Designing a nanobody against a tetratricopeptide repeat protein

A methionine, set between a threonine and a leucine in a loop, marks this site on the target, a tetratricopeptide repeat protein from Pseudomonadota. The binder is a nanobody that meets this loop, nearby loops and adjoining helices. All structures and binding changes here are computed predictions, not measurements.

Target sequence: MNQNRRHVTHTLLALSLALACSLSLAAPEAQLQAAQAQFQAAAKGDSDAIEKSVETYTALLKAEPGNPVLMAYLGAATTLRATTTMLPWKKMSHVEDGLAWLDKALVLLQPQHDVPAPGQVAASLETRFTAINTFLALPSMFNRGPRGAKLFGELLASPQFAQAPLPFQGAVWMRAAKWAEQDKRPEDARKFYQMVTERKAPQAAQAGAQLKALQS

Starting nanobody: ELQLVESGGGLVQAGGSLTVSCAASGFTGYVIADGWSRQAPGKERELVAGIINGGKTEYADTVKGRFTISRDNAKNTLYLQMNSLKPEDTAMYYCARRIYSEDNLYGIDYWGQGTQVTVSG

Here is the predicted structure of the unmutated complex.
């Protein structure tokens, strides 16, 4: 299915971001599932979901104040509040507040965040990938593109990513391919889509469709 | 074709009222927000009012209490009711629409061509 909703790709990226919340289970399972669903809707521009995501991640972070994954999701959700206002100074304020959370999350990363629970994504990977997604999506006036690109290269080359669960790897490769297309690097985009199909990640059908689109 | 077409501008005396409208057509994407901006001669364009997909509205401080934004989804039309008009409100008024895009998480803004509002006296 999947159908024909144009937002399926972004939903998959938001899903992989939401999976990191399970590494820091201080909240009931239902609350974490609700946070993941709200973040997916928030990423598509639903204004109520954006405000709800900020509320939810604020509460989760209060329960785990030093959790860089929750801090990164709060930062990402806070930047999305820029879509909920047409006023330039409020737009700037929301982005700056969200970036402050993301920058803090990255600074808090320590070696223990590189070690995942069995079968799970390391907190450092989820934190970095959340920041990368936000930095690359922001308008160029915020000057985060180069930092997003540098972090993406570092994440892709890291031993932690090489050991990550295949569904997460697939989400990262799909995002990298899309970014390469946006950056007018179609050969790099093909290589990332090929990684998804060759490694048989859950996103393989979508990657195959994108490979066909690139060859025309 | 995506179009935003403003209408209803004109000449009005200070203290008077005017409604400007913006007809939207050709948009098939998810609308995140709509808004009105204005640009006076020699000034930068400033956002006057906004309405987001949940119905929440926002106003610049210079127009709060005097202007009201509304949207009629059935007619695909955005309105700005302007009361207690002042000479400082003289400007070209532009309609804006923000659409969700898979390629830009923060949306894409589209603009109309504008309608002139002139407040005399």
């Amino acid at each position: 299915m999947n159908q024909n909703r144009r937002h399926v790709t972004h939903t998959l990226l938001a899903l992989s971001l939401a999976l990191a919340c399970s590494l820091s289970l201080a909240a009931p399972e239902a609350q974490l599932q609700a946070a993941q669903a709200q973040f997916q809707a928030a990423a598509k521009g639903d204004s109520d979901a954006i405000e709800k995501s900020v509320e939810t991640y604020t509460a989760l972070l209060k329960a785990e104040p030093g959790n860089p994954v929750l801090m990164a999701y709060l930062g990402a959700a806070t930047t999305l509040r820029a879509t909920t206002t047409m006023l330039p100074w409020k737009k700037m304020s929301h982005v700056e507040d969200g970036l402050a959370w993301l920058d803090k999350a990255l600074v808090l990363l320590q070696p223990q965040h590189d070690v995942p629970a069995p079968g799970q994504v390391a907190a450092s990977l989820e934190t970095r990938f959340t920041a990368i997604n936000t930095f690359l999506a922001l308008p160029s006036m915020f000057n985060r593109g180069p930092r997003g690109a540098k972090l993406f290269g570092e994440l892709l080359a890291s031993p932690q990513f090489a050991q990550a669960p295949l569904p997460f790897q697939g989400a990262v490769w799909m995002r990298a391919a899309k970014w390469a297309e946006q950056d007018k690097r179609p050969e790099d985009a093909r290589k990332f889509y090929q990684m998804v199909t060759e490694r048989k990640a859950p996103q393989a059908a979508q990657a195959g469709a994108q490979l066909k689109a690139l060859q025309s | 074709e995506l179009q935003l077409v403003e209408s209803g501008g004109g000449l009005v005396q200070a203290g008077g009222s005017l409604t400007v409208s913006c007809a939207a057509s050709g948009f098939t994407g998810y609308v995140i927000a709509d808004g009105w901006s204005r640009q006076a001669p020699g000034k930068e364009r400033e956002l006057v009012a906004g309405i987001i997909n949940g119905g929440k509205t926002e106003y610049a401080d210079t127009v709060k209490g005097r202007f009201t934004i509304s949207r009629d989804n059935a007619k695909n039309t955005l309105y700005l009711q302007m009361n207690s008009l002042k000479p400082e409100d003289t400007a070209m008024y532009y309609c804006a629409r923000r659409i969700y895009s898979e390629d830009n998480l923060y949306g894409i803004d589209y603009w109309g061509q504008g309608t002139q509002v002139t407040v005399s006296g």

Numbering runs sequentially along each chain and follows no antibody scheme. Each trial alters the parent, the best nanobody so far.

1. Is N53→S, in CDR2, predicted to improve on the starting design? Result: no, it is a step backward. N53 hydrogen-bonds to target S47 and to the backbone of G45 and S47. Serine may be too short to do the same, though the variant cannot be placed reliably on the target.

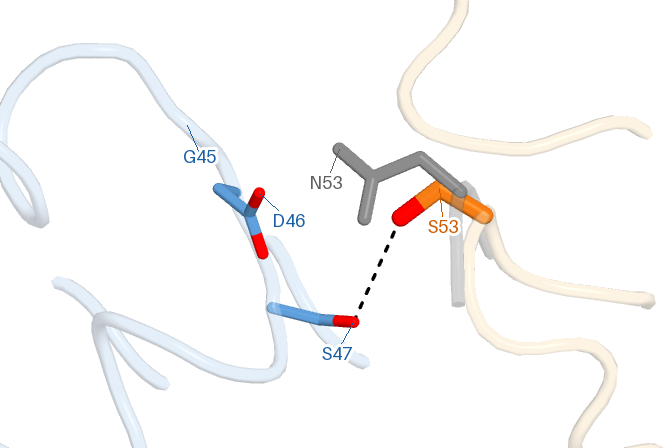
N53→S beside target G45, D46 and S47, with the old side chain gray, the new one orange and target residues blue. The close-ups each come from a single predicted structure, whose polar contacts are dashed; the text follows the consensus of the predictions, so the two can differ.

2. Would N53→Y be expected to bind less well than the parent? Result: yes, far less well. Again the modelled complex is uncertain. With both a smaller and a larger replacement failing, asparagine's particular reach and hydrogen bonding probably matter.

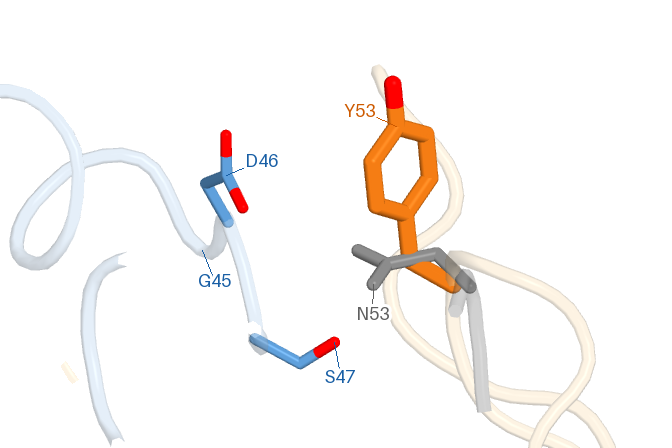
N53→Y beside target G45, D46 and S47.

3. Does S101→G, in CDR3, give tighter predicted binding? Result: no, weaker. S101 has no consistent target contact and the variant has no dependable binding geometry, so contacts cannot explain this. Glycine may make the loop too flexible.

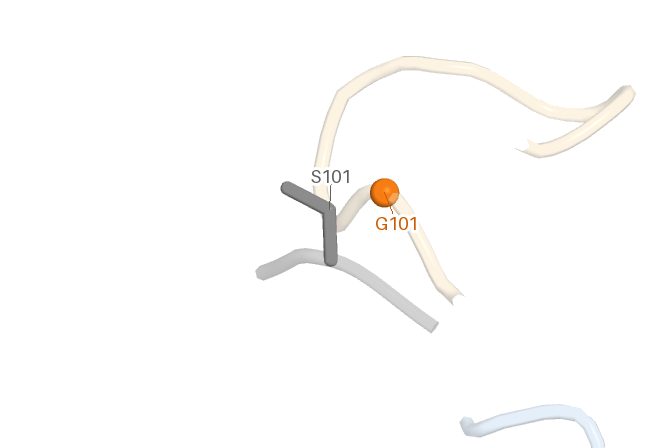
S101→G, with no target residue near enough to draw.

4. Is G54→N, in CDR2, a predicted improvement on the parent? Result: yes, a large one. Glycine hydrogen-bonds to target S47 through its backbone. Asparagine rests against S47 and D48 and hydrogen-bonds to D48, which plausibly outweighs binder I52 losing touch with S47. The substitution is carried forward.

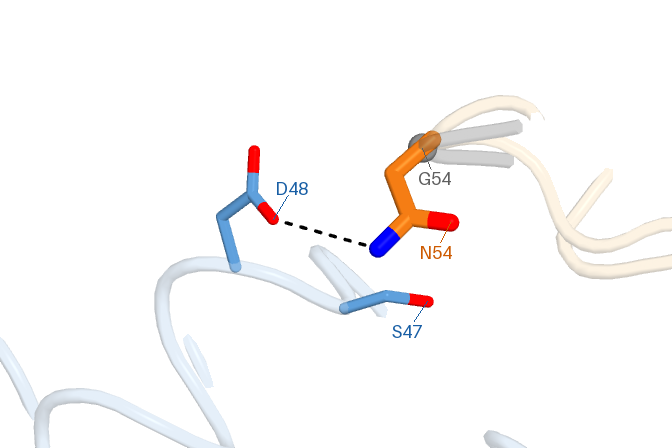
G54→N beside target S47 and D48.

5. Would L105→P, in CDR3, weaken modelled binding? Result: no, it strengthens it, and joins the parent. Both side chains lie against target A137, and binder D103 loses its salt bridge to target K178, so the contacts show no obvious gain. Proline's ring may hold the loop in a suitable shape.

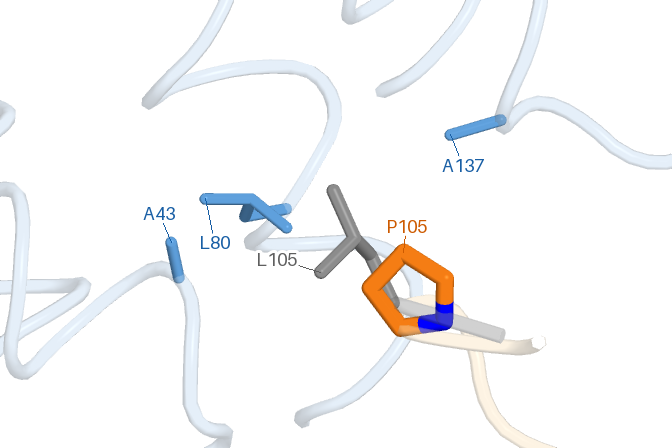
L105→P beside target A43, L80 and A137.

6. Does N54→D bind more tightly than the parent in the prediction? Result: no, less tightly. Aspartate still touches target S47, but replaces the hydrogen bond to D48 with a meeting of negative charges. Repulsion is the likely cost, even with binder D103 again pairing with target K178.

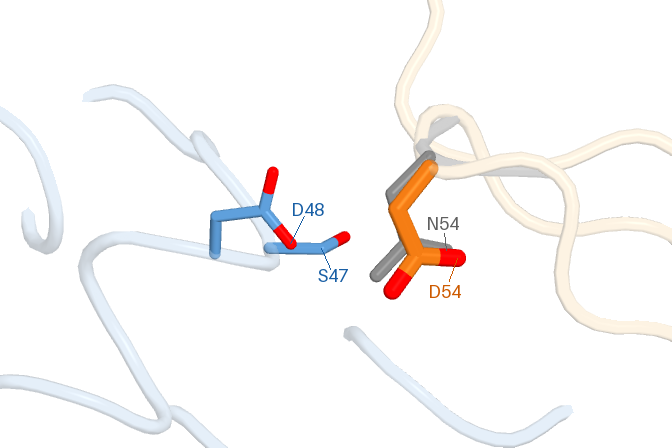
N54→D beside target S47 and D48.

7. Is D34→I, in CDR1, expected to be an improvement? Result: no, it is roughly equal, so the parent stays. Either residue only grazes target M86, which may explain the tolerance. Elsewhere, binder I52 gains contact with target T85, while binder E58 loses its salt bridge to target K90.

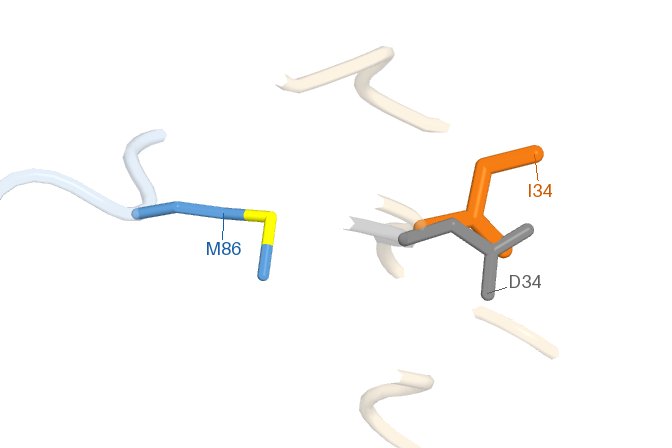
D34→I beside target M86.

8. Would Y100→L, in CDR3, be predicted to bind less well? Result: yes, less well. Leucine leans on target K44 as tyrosine does, and binder D103 regains its salt bridge. A flat aromatic ring may cover the lysine's long hydrocarbon stem better than a branched side chain can.

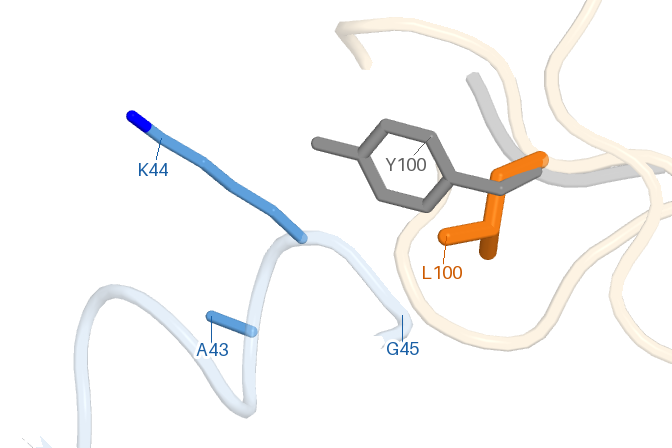
Y100→L beside target A43, K44 and G45.

9. Does I32→Q, in CDR1, tighten computed binding? Result: no, it is about as tight, and the parent is kept. Polar glutamine meets target T83 just as isoleucine does. Added contacts from binder I52 to target T85 and binder D103 to target K178 bring no net benefit.

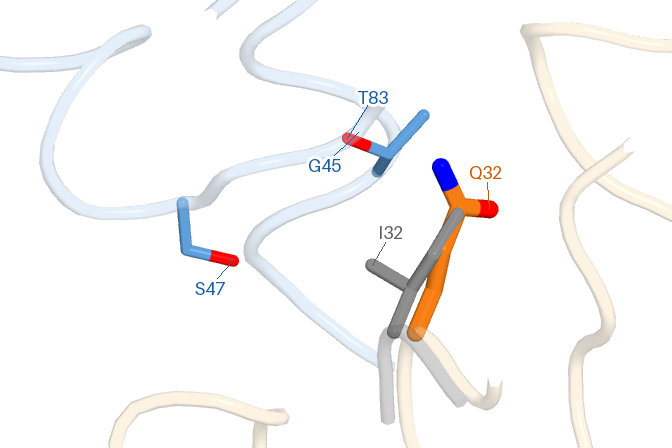
I32→Q beside target G45, S47 and T83.

10. Is Y100→E predicted to improve on the parent? Result: no, it is a large step backward. Glutamate stays against target K44 but forms no salt bridge, despite their opposite charges. Binder Y106 also loses target P139. That loss and the missing ring may outweigh binder I32 reaching target G45 and the return of D103's salt bridge.

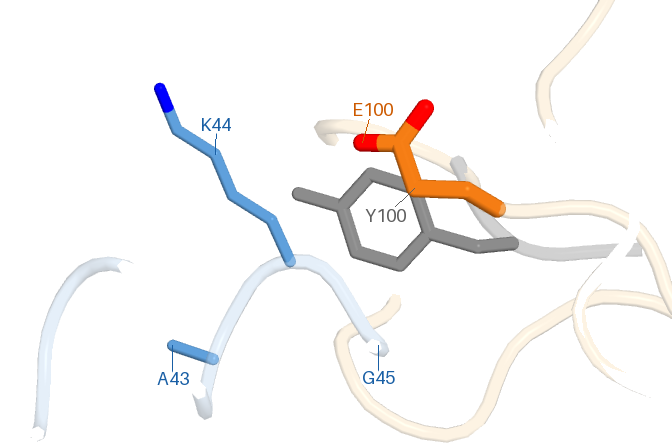
Y100→E beside target A43, K44 and G45.

11. Would E58→F, in CDR2, lower the expected affinity? Result: yes, greatly. E58 hydrogen-bonds to target T85 and the M86 backbone, touches T85 and L87, and pairs with K90. Phenylalanine merely lies against T85 and M86. Losing the polar bonds probably explains the drop, which a new hydrogen bond from binder D103 to target Q182 does not offset.

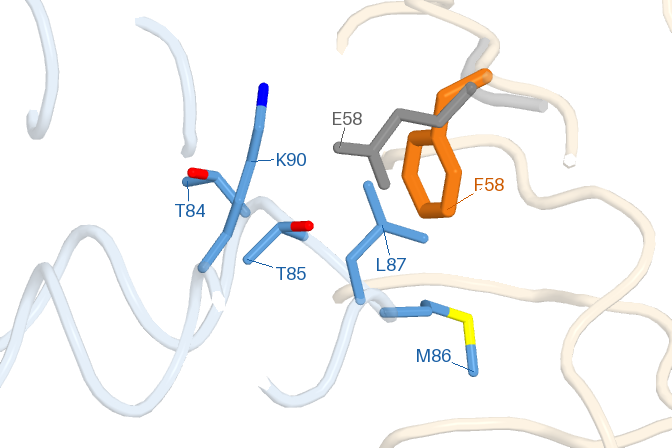
E58→F beside target T84, T85, M86, L87 and K90.

12. Does Y30→W, in CDR1, make the modelled complex tighter? Result: no, it is about the same, so Y30 remains. Both rings sit against target G45. Tryptophan adds a hydrogen bond to that residue's backbone, perhaps only replacing one with water.

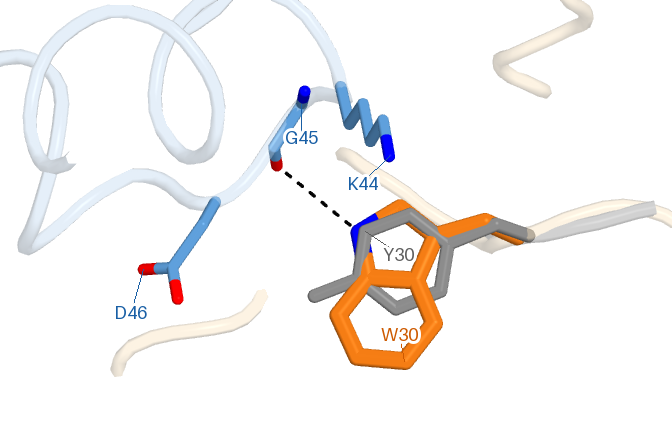
Y30→W beside target K44, G45 and D46.

13. Is Y100→R an improvement in the prediction? Result: no, a step backward. Arginine keeps contact with target K44 and hydrogen-bonds to the backbone of A43 and K44. On the binder, D103 regains its salt bridge while E58 loses its own. As with leucine and glutamate, the missing aromatic ring is a plausible cause.

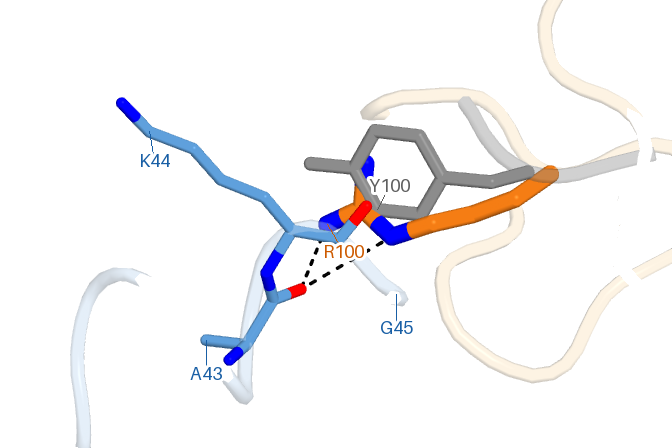
Y100→R beside target A43, K44 and G45.

14. Would I32→V be expected to bind less well? Result: no, about as well, and the parent is unchanged. The shorter valine still reaches target T83. Together with glutamine, it suggests that this contact demands little of size or polarity.

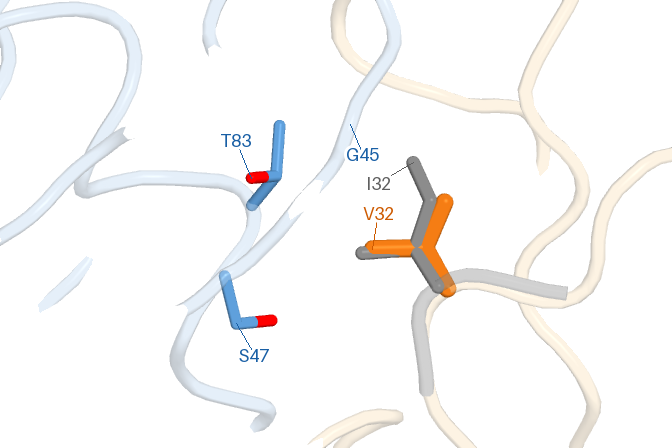
I32→V beside target G45, S47 and T83.

15. Does R98→E, in CDR3, bind more tightly in the prediction? Result: yes, more tightly, and it is kept. Arginine hydrogen-bonds to the backbone of target A82, T83 and T85, but sits near the positive K91. Glutamate trades those bonds for a salt bridge with K91, probably turning repulsion into attraction. Binder I52, K56 and D103 also gain contacts with target T85, T84 and Q182 respectively, while binder E58 loses its pairing with K90.

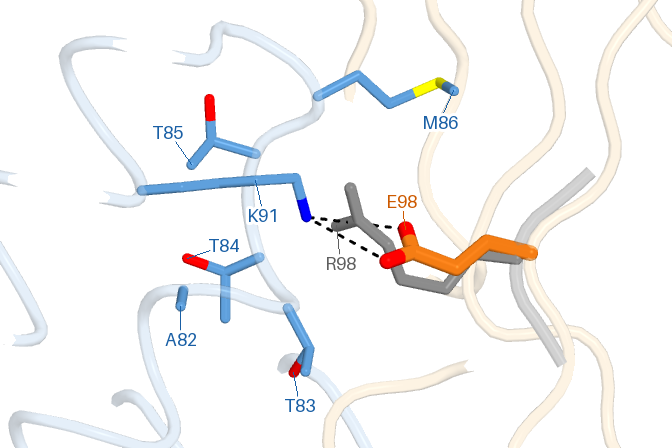
R98→E beside target A82, T83, T84, T85, M86 and K91.

The best design of the series is G54→N + L105→P + R98→E. It is predicted to bind far better than the start, with a confidently modelled interface.

Final nanobody: ELQLVESGGGLVQAGGSLTVSCAASGFTGYVIADGWSRQAPGKERELVAGIINNGKTEYADTVKGRFTISRDNAKNTLYLQMNSLKPEDTAMYYCAREIYSEDNPYGIDYWGQGTQVTVSG

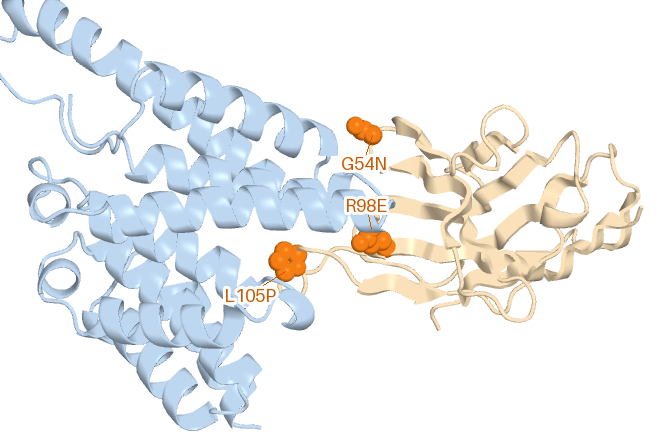
The whole final complex, with the target pale blue, the binder pale orange and side chains that differ from the start as orange spheres.

The predictions favor closely matched polar groups against this target. These are asparagines at binder positions 53 and 54 for the target's G45 to D48 stretch, glutamate at 58 for target T85 and the M86 backbone, and glutamate at 98 opposite target K91.

Around them, the favored binder has tyrosine at 100 against target K44, serine at 101 and proline at 105. Binder A33 and L47 cover target M86, and binder Y106 hydrogen-bonds to target T79 amid L80, T83 and A137 to P139, though no trial tests these positions. Binder positions 30, 32 and 34 tolerate the replacements tried.

The predictions argue against like charges near target D48 or K91, aromatic rings in place of binder N53 or E58, glycine at 101, and removing the ring at 100. An extra hydrogen bond or salt bridge does not by itself ensure better predicted binding.